# Mutations at the interface of a minibinder and YtxJ

A cysteine, set in a loop between an arginine and an alanine, marks the binding site on the target, the bacillithiol system redox-active protein YtxJ from Gracilimonas. The binder is an 89-residue miniprotein. All structures and effects described here come from computer prediction, and none is measured.

Target sequence: MSIFDSIRDIFKSESDGSVNPKWGKLTASSELSEIEEASHSKPQLIYKHSTRCATSYFALKDLQKIPESTFENINGYLVDVIGQRTLSGEISKYFNIRHESPQVIIVKDGEVIWTASHGNVRTESILDVIE

Starting binder sequence: QDYVDLAVDKFKKFFKKYFPDLEVDRITAKEVKSDNPNVRKFQIEVEFPNGDKLLFDDLALVVKDGKASLYSYSNFDDADSFEYFRFVQ

Folding the sequences together gives this model.
């Protein structure tokens, strides 16, 4: 089983056994202004993941606890910091947040309202912020 | 070597805690250079039954008073951030 299949299996519990489509892909820095604008309607959650960091996988496992009802009320994006290094740097520059992985950035009403890194990336904390 | 084996044993326990249903074929470790004699750094490889591998660069044993604990760290310039993760026990 490839590691990408393992990542998909981690999100499998949220739907019909496929990769949870609620994690969107963020592919270009041009999308960051769109995310900032969309944050006026729904909170935007950007999750940075490193495939070389064991802590990222443990954080990702914890994020599986986010209820599906919560995903209906936010937009979530997963960023591969190894494969998308330039984009990861542009996110840090755009939002003025030091790059770390794992890292969550929550944007609401055009502003970063919360960020956490490493062992502080936890579903319980995220729910406290967006609920 | 004792510290390599210890790192693997502690990591196996922690990895199994988070991924109890994930089948793993083998976990191995290689010690890498550390500028701090009380911090022993490792690359840890997890191999799955289909031959796929994960290679992790963020793990260290911190040795204090004859006791070693497994920590996660990042490749920050800031050495003080080293202790913000703690794999448990």
């Amino acid at each position: 089983m490839s590691i990408f299949d393992s990542i998909r299996d981690i999100f499998k519990s949220e739907s019909d056994g496929s990769v949870n489509p609620k994690w969107g892909k963020l592919t270009a820095s041009s999308e960051l202004s769109e995310i900032e604008e969309a944050s006026h309607s729904k909170p935007q959650l950007i999750y940075k993941h490193s495939t070389r960091c064991a802590t990222s996988y443990f954080a990702l496992k914890d994020l599986q606890k986010i209820p599906e009802s919560t995903f209906e009320n936010i937009n979530g994006y997963l960023v591969d910091v190894i494969g998308q290094r330039t984009l990861s740097g542009e996110i840090s520059k755009y939002f003025n947040i030091r790059h770390e992985s794992p890292q969550v950035i929550i944007v609401k009403d055009g502003e970063v309202i919360w960020t956490a890194s490493h062992g502080n990336v936890r579903t319980e904390s995220i729910l406290d912020v967006i609920e | 070597q004792d510290y390599v084996d210890l790192a693997v044993d502690k990591f196996k326990k922690f990895f199994k805690k988070y991924f109890p249903d994930l089948e793993v074929d083998r976990i191995t470790a290689k010690e890498v250079k550390s500028d701090n004699p009380n911090v022993r750094k490792f690359q840890i490889e997890v191999e799955f039954p289909n031959g796929d591998k994960l290679l992790f660069d963020d793990l260290a044993l911190v040795v204090k008073d004859g006791k070693a604990s497994l920590y996660s760290y990042s490749n920050f310039d800031d050495a003080d951030s080293f202790e913000y993760f703690r794999f448990v026990q």

In the starting model, one edge of the binder's sheet runs along target Arg52, Cys53 and Ala54, while aromatic residues in and just after its first helix cover target Tyr57 and Phe58. Each step mutates the current lead, the best design so far, and is compared with it.

## Phe56 to Val

Binder Phe56, in the third strand, rests against target Cys53, Ala54 and Tyr57. Replacing it with Val is predicted to destabilize the complex severely, and no reliable binding pose emerges. Valine suits a strand but is probably too short to cover the surface that the ring spans.

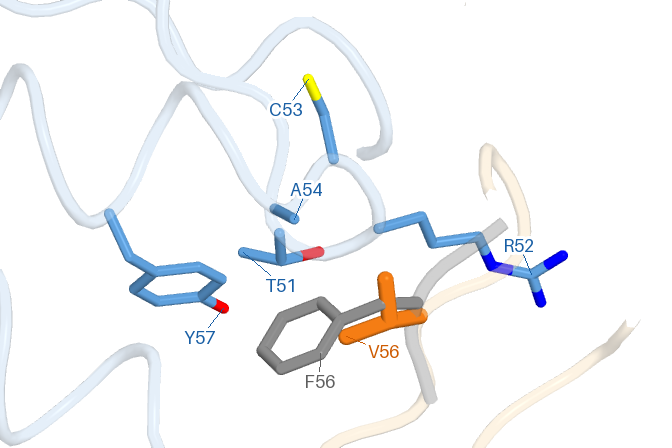
Phe56 to Val near target Cys53, Ala54 and Tyr57, with the old side chain in gray, the new one in orange and target residues in blue. Each close-up shows one of several predicted models, with close polar atoms joined by dashes; the description keeps to bonds found in a majority of the models.

## Asp52 to Glu

Binder Asp52, on the same strand, touches target Ser2. The longer Glu is inferior by the score. It forms a salt bridge with target Arg8 and, along with binder Leu54, meets target Phe4. These added contacts do not explain the decline, and the starting design remains the lead.

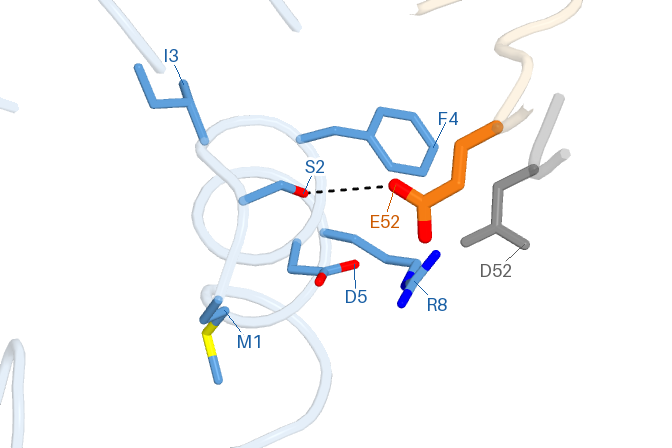
Asp52 to Glu beside target Ser2, Phe4 and Arg8.

## Leu59 to Arg

In the fourth strand, binder Leu59 lies against target Ala54. Mutation to Arg is expected to hurt badly, leaving the model without a dependable pose. A long, charged side chain is presumably a poor partner for the small nonpolar methyl group of alanine.

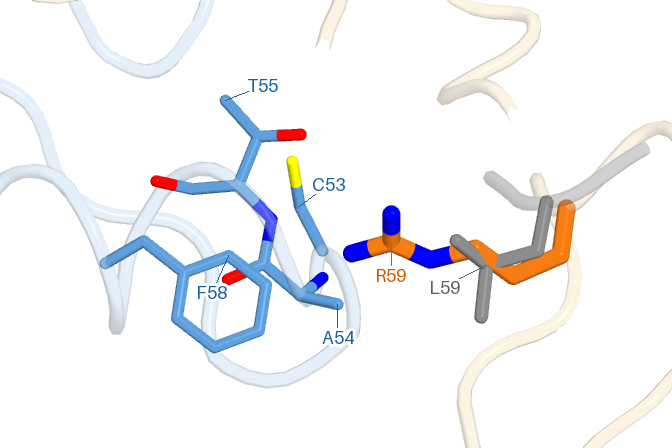
Leu59 to Arg, overlaid on the earlier design's pose, near target Ala54 and Phe58.

## Leu54 to Tyr

Binder Leu54, in the third strand, contacts target Tyr57. With Tyr in its place, the design is inferior by the score. The pose moves: the new ring meets target Phe11 and binder Leu22 reaches target Phe4, but binder Phe11 and Leu59 both leave target Ala54. The larger side chain may gain its contact at the expense of central packing.

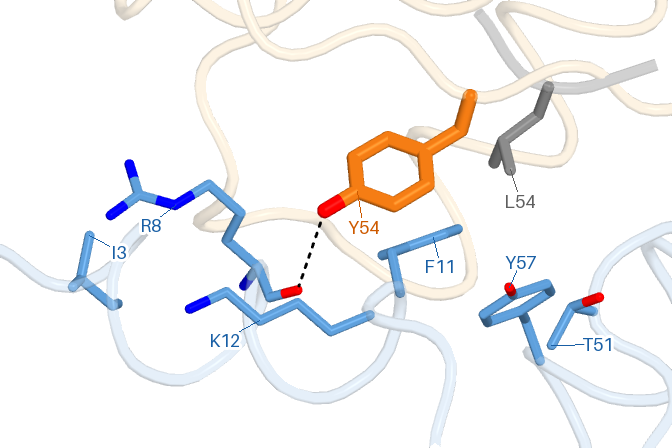
Leu54 to Tyr with target Phe11 and Tyr57.

## Phe11 to Ile

From the first helix, binder Phe11 reaches target Ala54 and Phe58. The mutation to Ile is predicted to be strongly destabilizing, and the binder cannot be placed with confidence. Isoleucine is also hydrophobic, so the reach and flat shape of the ring seem to matter.

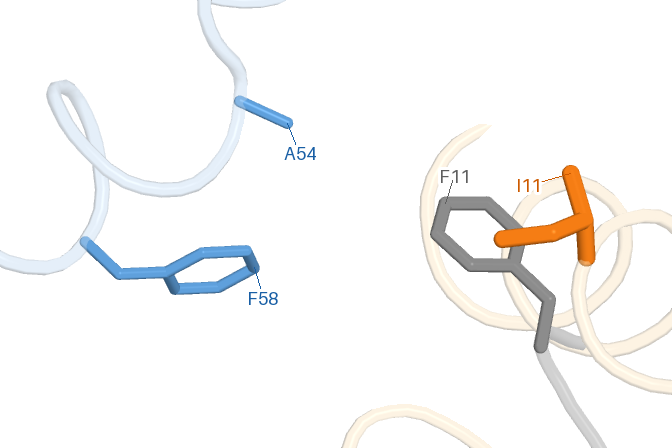
Phe11 to Ile facing target Ala54 and Phe58.

## Leu22 to Met and Asp58 to Tyr

Two binder loop residues change together. Leu22 grazes target Ser6, while Asp58 touches target Cys53 and hydrogen bonds to the backbone of Ala54 and Thr55 and to the Thr55 side chain. The combination of Met22 and Tyr58 is expected to hurt.

In a shifted pose, Met22 meets target Phe4, Tyr58 only brushes target Arg52, and binder Leu59 loses target Ala54. The lost hydrogen bonds and packing may contribute, but neither mutation is tested alone.

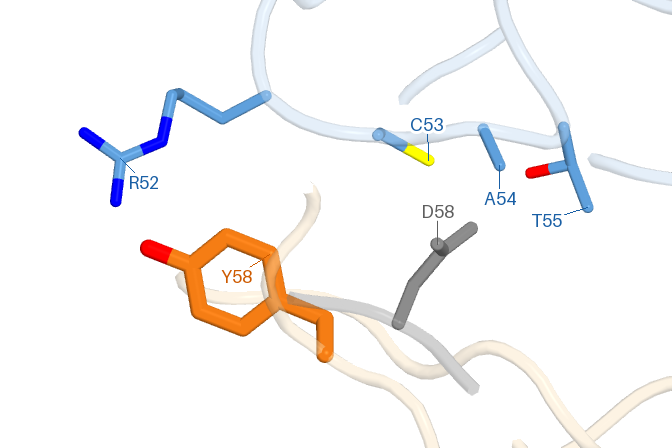
Asp58 to Tyr beside target Arg52, Cys53, Ala54 and Thr55.

## Ser72 to Asn

Binder Ser72, in the fifth strand, hydrogen bonds to target Thr55. The Asn variant is far inferior by the score and yields no trustworthy pose. Asparagine can also form hydrogen bonds, but its larger amide may not fit where the short hydroxyl does.

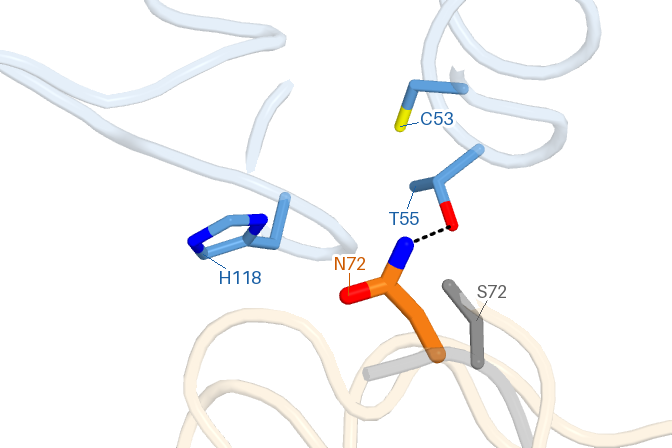
Ser72 to Asn near target Cys53, Thr55 and His118.

## Phe19 to Gln

Just past the first helix, binder Phe19 nestles against target Tyr57, Phe58 and Lys61. Gln here is expected to hurt greatly, and the predicted pose becomes unreliable. A flexible polar group is probably a weak substitute for a ring among the target's aromatic side chains and the hydrocarbon stem of its lysine.

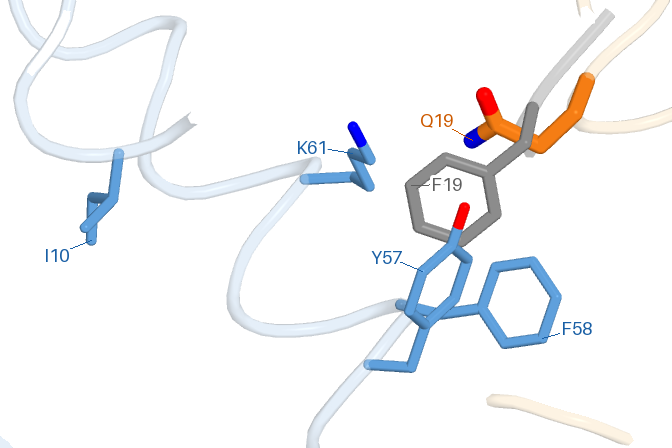
Phe19 to Gln among target Tyr57, Phe58 and Lys61.

## Phe14 to Gln

Binder Phe14, in the first helix, is another of the rings touching target Phe58. Its mutation to Gln is predicted to stabilize the complex, and the variant becomes the current lead.

Gln14 keeps the contact with target Phe58, while the pose adjusts and binder Phe56 gains target Arg52. With other rings already around target Phe58, a slimmer side chain may let the binder settle more favorably.

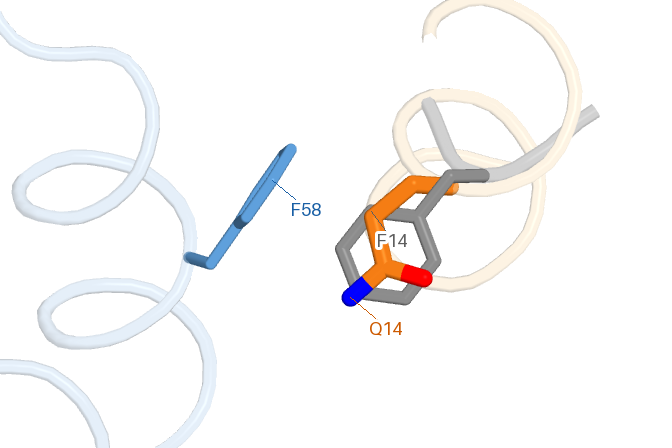
Phe14 to Gln next to target Phe58.

## Glu83 to Gly

Binder Glu83 sits in the sixth strand and has no persistent contact with the target. By the score, Gly is far inferior, with no well-defined pose. Interface contacts offer no explanation. Glycine favors strands poorly, so it may loosen the segment that carries binder Phe85 and Phe87 to the target.

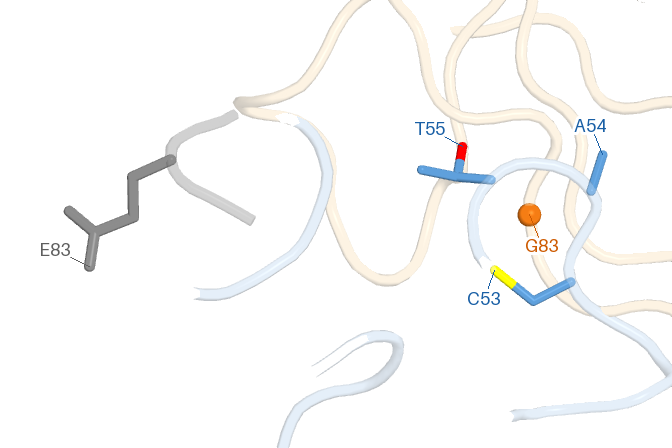
Glu83 to Gly, overlaid on the earlier design's pose, with target Cys53, Ala54 and Thr55.

## Phe11 to Tyr

In the current lead, binder Phe11 contacts target Ala54. Adding a hydroxyl by mutation to Tyr is expected to hurt, although the new ring touches both target Ala54 and Phe58. Burying the polar group may carry a cost. Taken with the Ile result, this suggests that the position prefers a fully nonpolar ring.

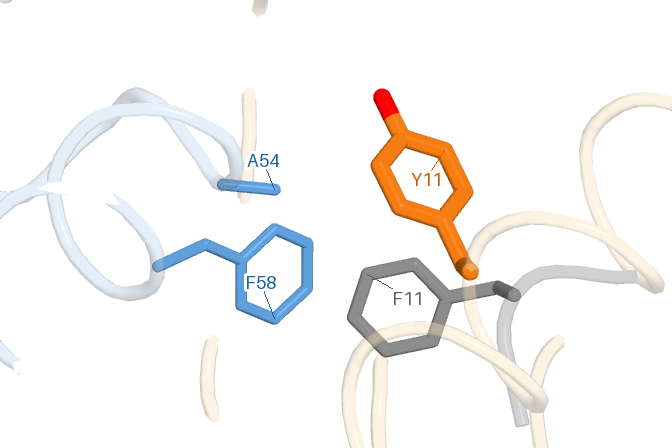
Phe11 to Tyr facing target Ala54 and Phe58.

## Leu54 to Arg

Binder Leu54 now makes only slight contact with target Tyr57. Arg at this position is predicted to destabilize the complex. It merely skims target Ser6, and new packing elsewhere, of binder Ser72 on target Thr55 and binder Phe85 on target Gly119, does not compensate. Both Arg and Tyr are larger and more polar than Leu, so a compact hydrophobic residue appears to fit best.

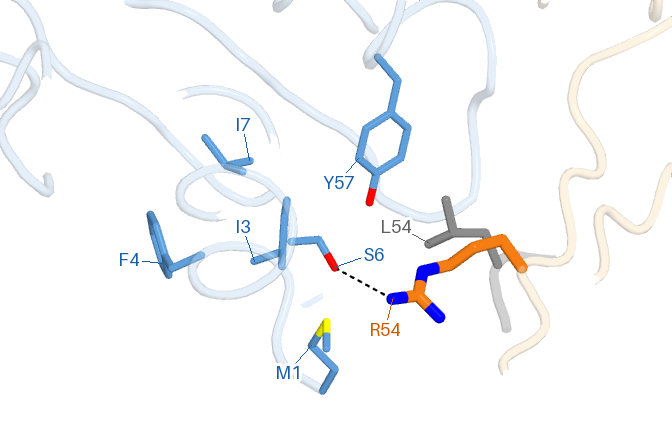
Leu54 to Arg near target Ser6 and Tyr57.

## Leu22 to Phe and Asp52 to Thr

Neither binder Leu22, in a loop, nor Asp52, in the third strand, holds a steady target contact in the current lead. Mutating them to Phe and Thr gives a design that is inferior by the score.

The binder repositions, with Phe22 and Phe48 against target Ile10 and Thr52 lightly touching target Asp9 and Ile10. Binder Tyr18 loses target Lys61. This trade may be unfavorable, though it cannot be assigned to either mutation.

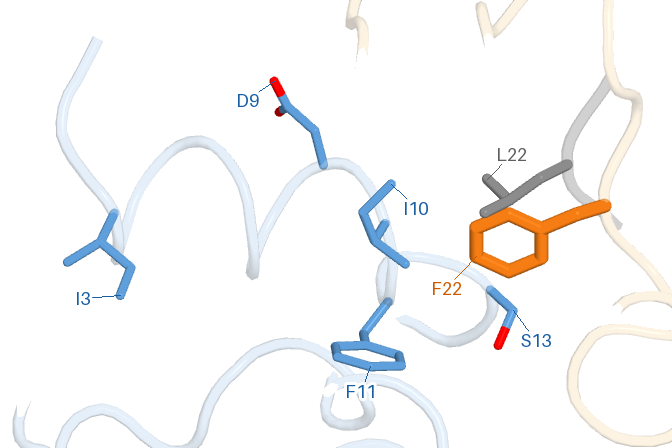
Leu22 to Phe near target Asp9, Ile10 and Phe11.

## Asp58 to Gln and Ser81 to Asn

Binder Asp58 touches target Cys53 in the current lead, whereas Ser81, in another loop, makes no lasting target contact. Together, Gln58 and Asn81 are expected to help, and both are carried forward with Gln14 as the new lead.

Neither new side chain contacts the target consistently, so the contacts leave the gain unexplained and the credit belongs to the pair. The result does show that the predicted interface can do without Asp58.

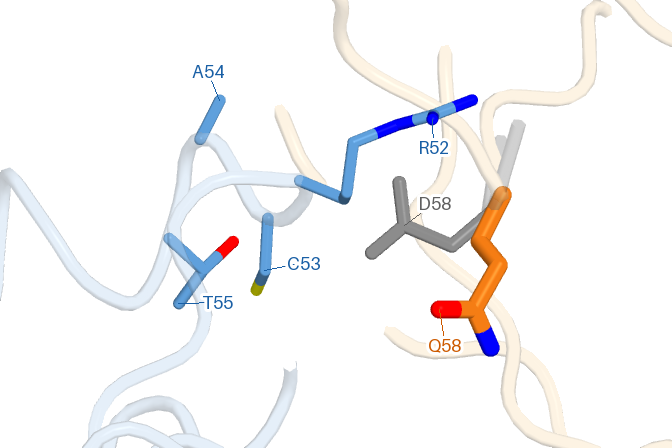
Asp58 to Gln beside target Arg52, Cys53, Ala54 and Thr55.

## Asp21 to Asn and Glu83 to Gly

Binder Asp21, in the loop after the first helix, lies against target Glu14 and makes a backbone hydrogen bond with it, bringing like charges close. Binder Glu83 still has no steady target partner. Changing them to Asn and Gly is predicted to destabilize the complex greatly, and no credible pose results. Gly83 is the likelier cause, since it had the same effect alone in the previous lead.

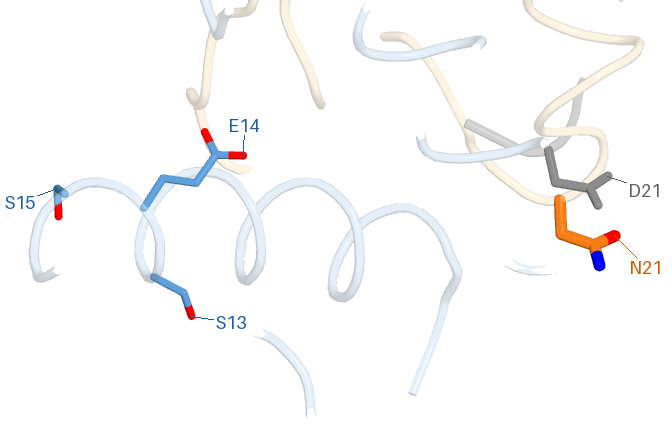
Asp21 to Asn near target Ser13, Glu14 and Ser15.

## Gln14 to Glu and Gln43 to Asn

Binder Gln14 rests on target Phe58, and Gln43, in the second strand, just reaches target Arg52. The variant with Glu14 and Asn43 is inferior by the score.

Glu14 still contacts target Phe58, the shorter Asn43 loses its light contact, and binder Phe76 picks up target His99. A negative charge beside an aromatic ring could be costly, as could the retreat from the arginine, but this step cannot separate the two.

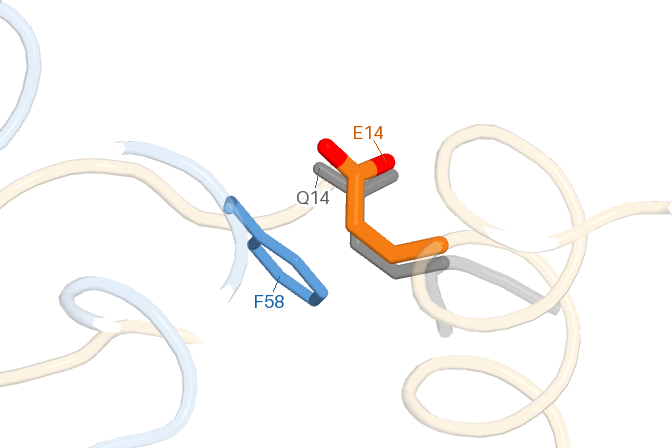
Gln14 to Glu next to target Phe58.

## Asp21 to Asn

This step mutates only binder Asp21, the acidic neighbor of target Glu14. Asn leaves the score essentially unchanged, and the current lead is kept. The backbone hydrogen bond now goes to target Ser13. Removing the like-charge pairing brings no net benefit, perhaps because the Glu14 contact goes with it. This result also points to Gly83 as the problem in the earlier pair.

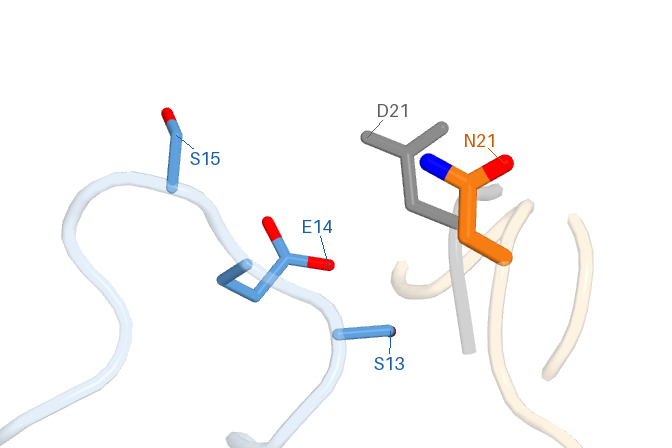
Asp21 to Asn with target Ser13, Glu14 and Ser15.

## Phe76 to Pro and Glu83 to Gly

Binder Phe76 extends from a loop to target Arg98, while Glu83 makes no regular target contact. Introducing Pro76 and Gly83 is expected to hurt.

A pose is obtained, though a shifted one, with binder Phe15, Phe19 and Leu22 against target Ile10 and neither new residue steadily engaged. Losing the ring on target Arg98 may matter, but Gly83 accompanies a decline wherever it appears, so the effect of Pro76 is unresolved.

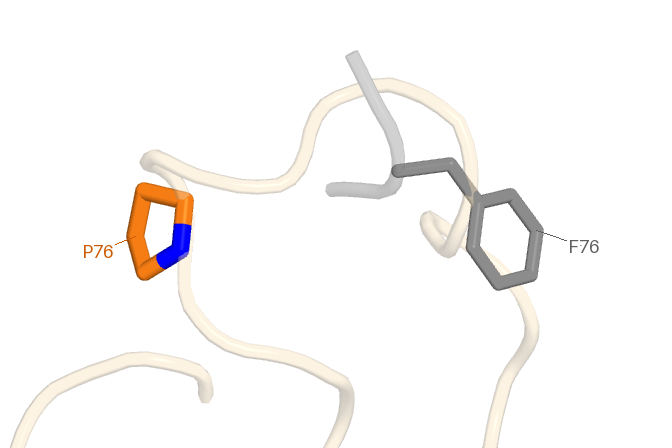
Phe76 to Pro, with the old binder overlaid on the new pose and no target residue near enough to show.

## Ser72 to Asn

Binder Ser72 keeps its hydrogen bond to target Thr55 in the current lead. Mutation to Asn in this background is predicted to destabilize the complex sharply, again leaving no reliable pose. The agreement across two backgrounds supports a tight spatial requirement at this position.

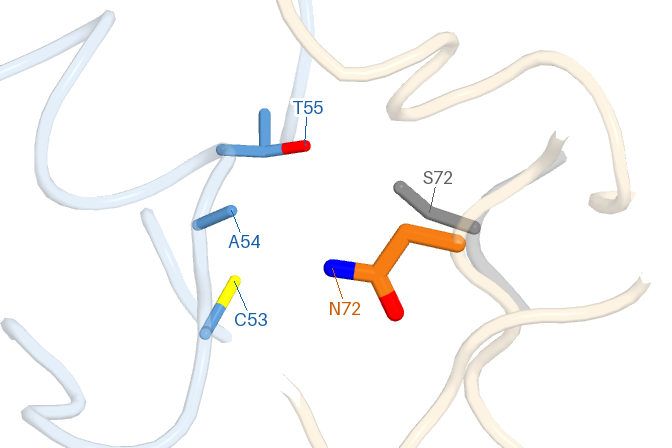
Ser72 to Asn, overlaid on the earlier design's pose, near target Cys53, Ala54 and Thr55.

## The final design

The best design carries Phe14 to Gln, Asp58 to Gln and Ser81 to Asn. It is far superior to the starting design by the score, and its interface is predicted with confidence.

Final binder sequence: QDYVDLAVDKFKKQFKKYFPDLEVDRITAKEVKSDNPNVRKFQIEVEFPNGDKLLFDQLALVVKDGKASLYSYSNFDDADNFEYFRFVQ

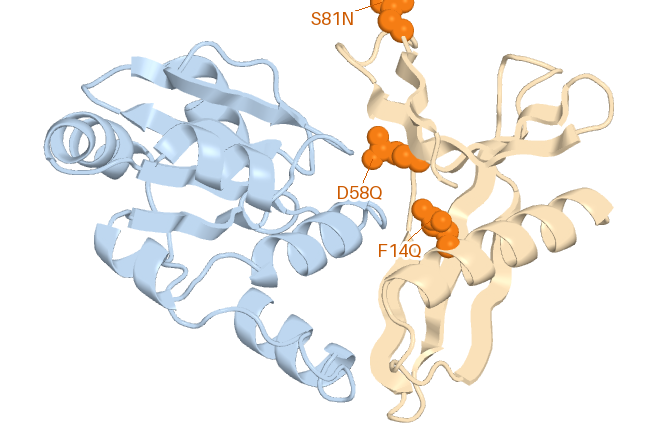
The final complex, with the target in pale blue, the binder in pale orange and the side chains that differ from the start as orange spheres.

## What the target favors in a binder

The predictions favor hydrophobic cover for target Ala54, Tyr57 and Phe58, with phenylalanine at binder positions 11, 19 and 56. Binder Phe15, Tyr18 and Phe87 add to this cover but are not tested. Leucine is preferred at position 54, which meets target Ile10, Phe11 and Tyr57 in the final model, and at position 59, although that residue shows no steady contact there. At position 14, neutral glutamine does better than a further ring.

The main polar requirement is a small hydroxyl, binder Ser72, for target Thr55. The final model also holds target Arg52 through backbone hydrogen bonds from binder Leu55 and Asp57 and a salt bridge from Asp57, none of them probed by mutation. Gln58 and Asn81 are favored as a pair, and position 21 accepts Asp or Asn.

The predictions argue against shrinking the central rings or making them polar, placing Arg at position 54 or 59 or Tyr at 54, enlarging Ser72 to Asn, and putting glycine in the strand at position 83. Extra contacts with the target's N-terminal segment are no sure gain, as several variants that add them are predicted to bind less well.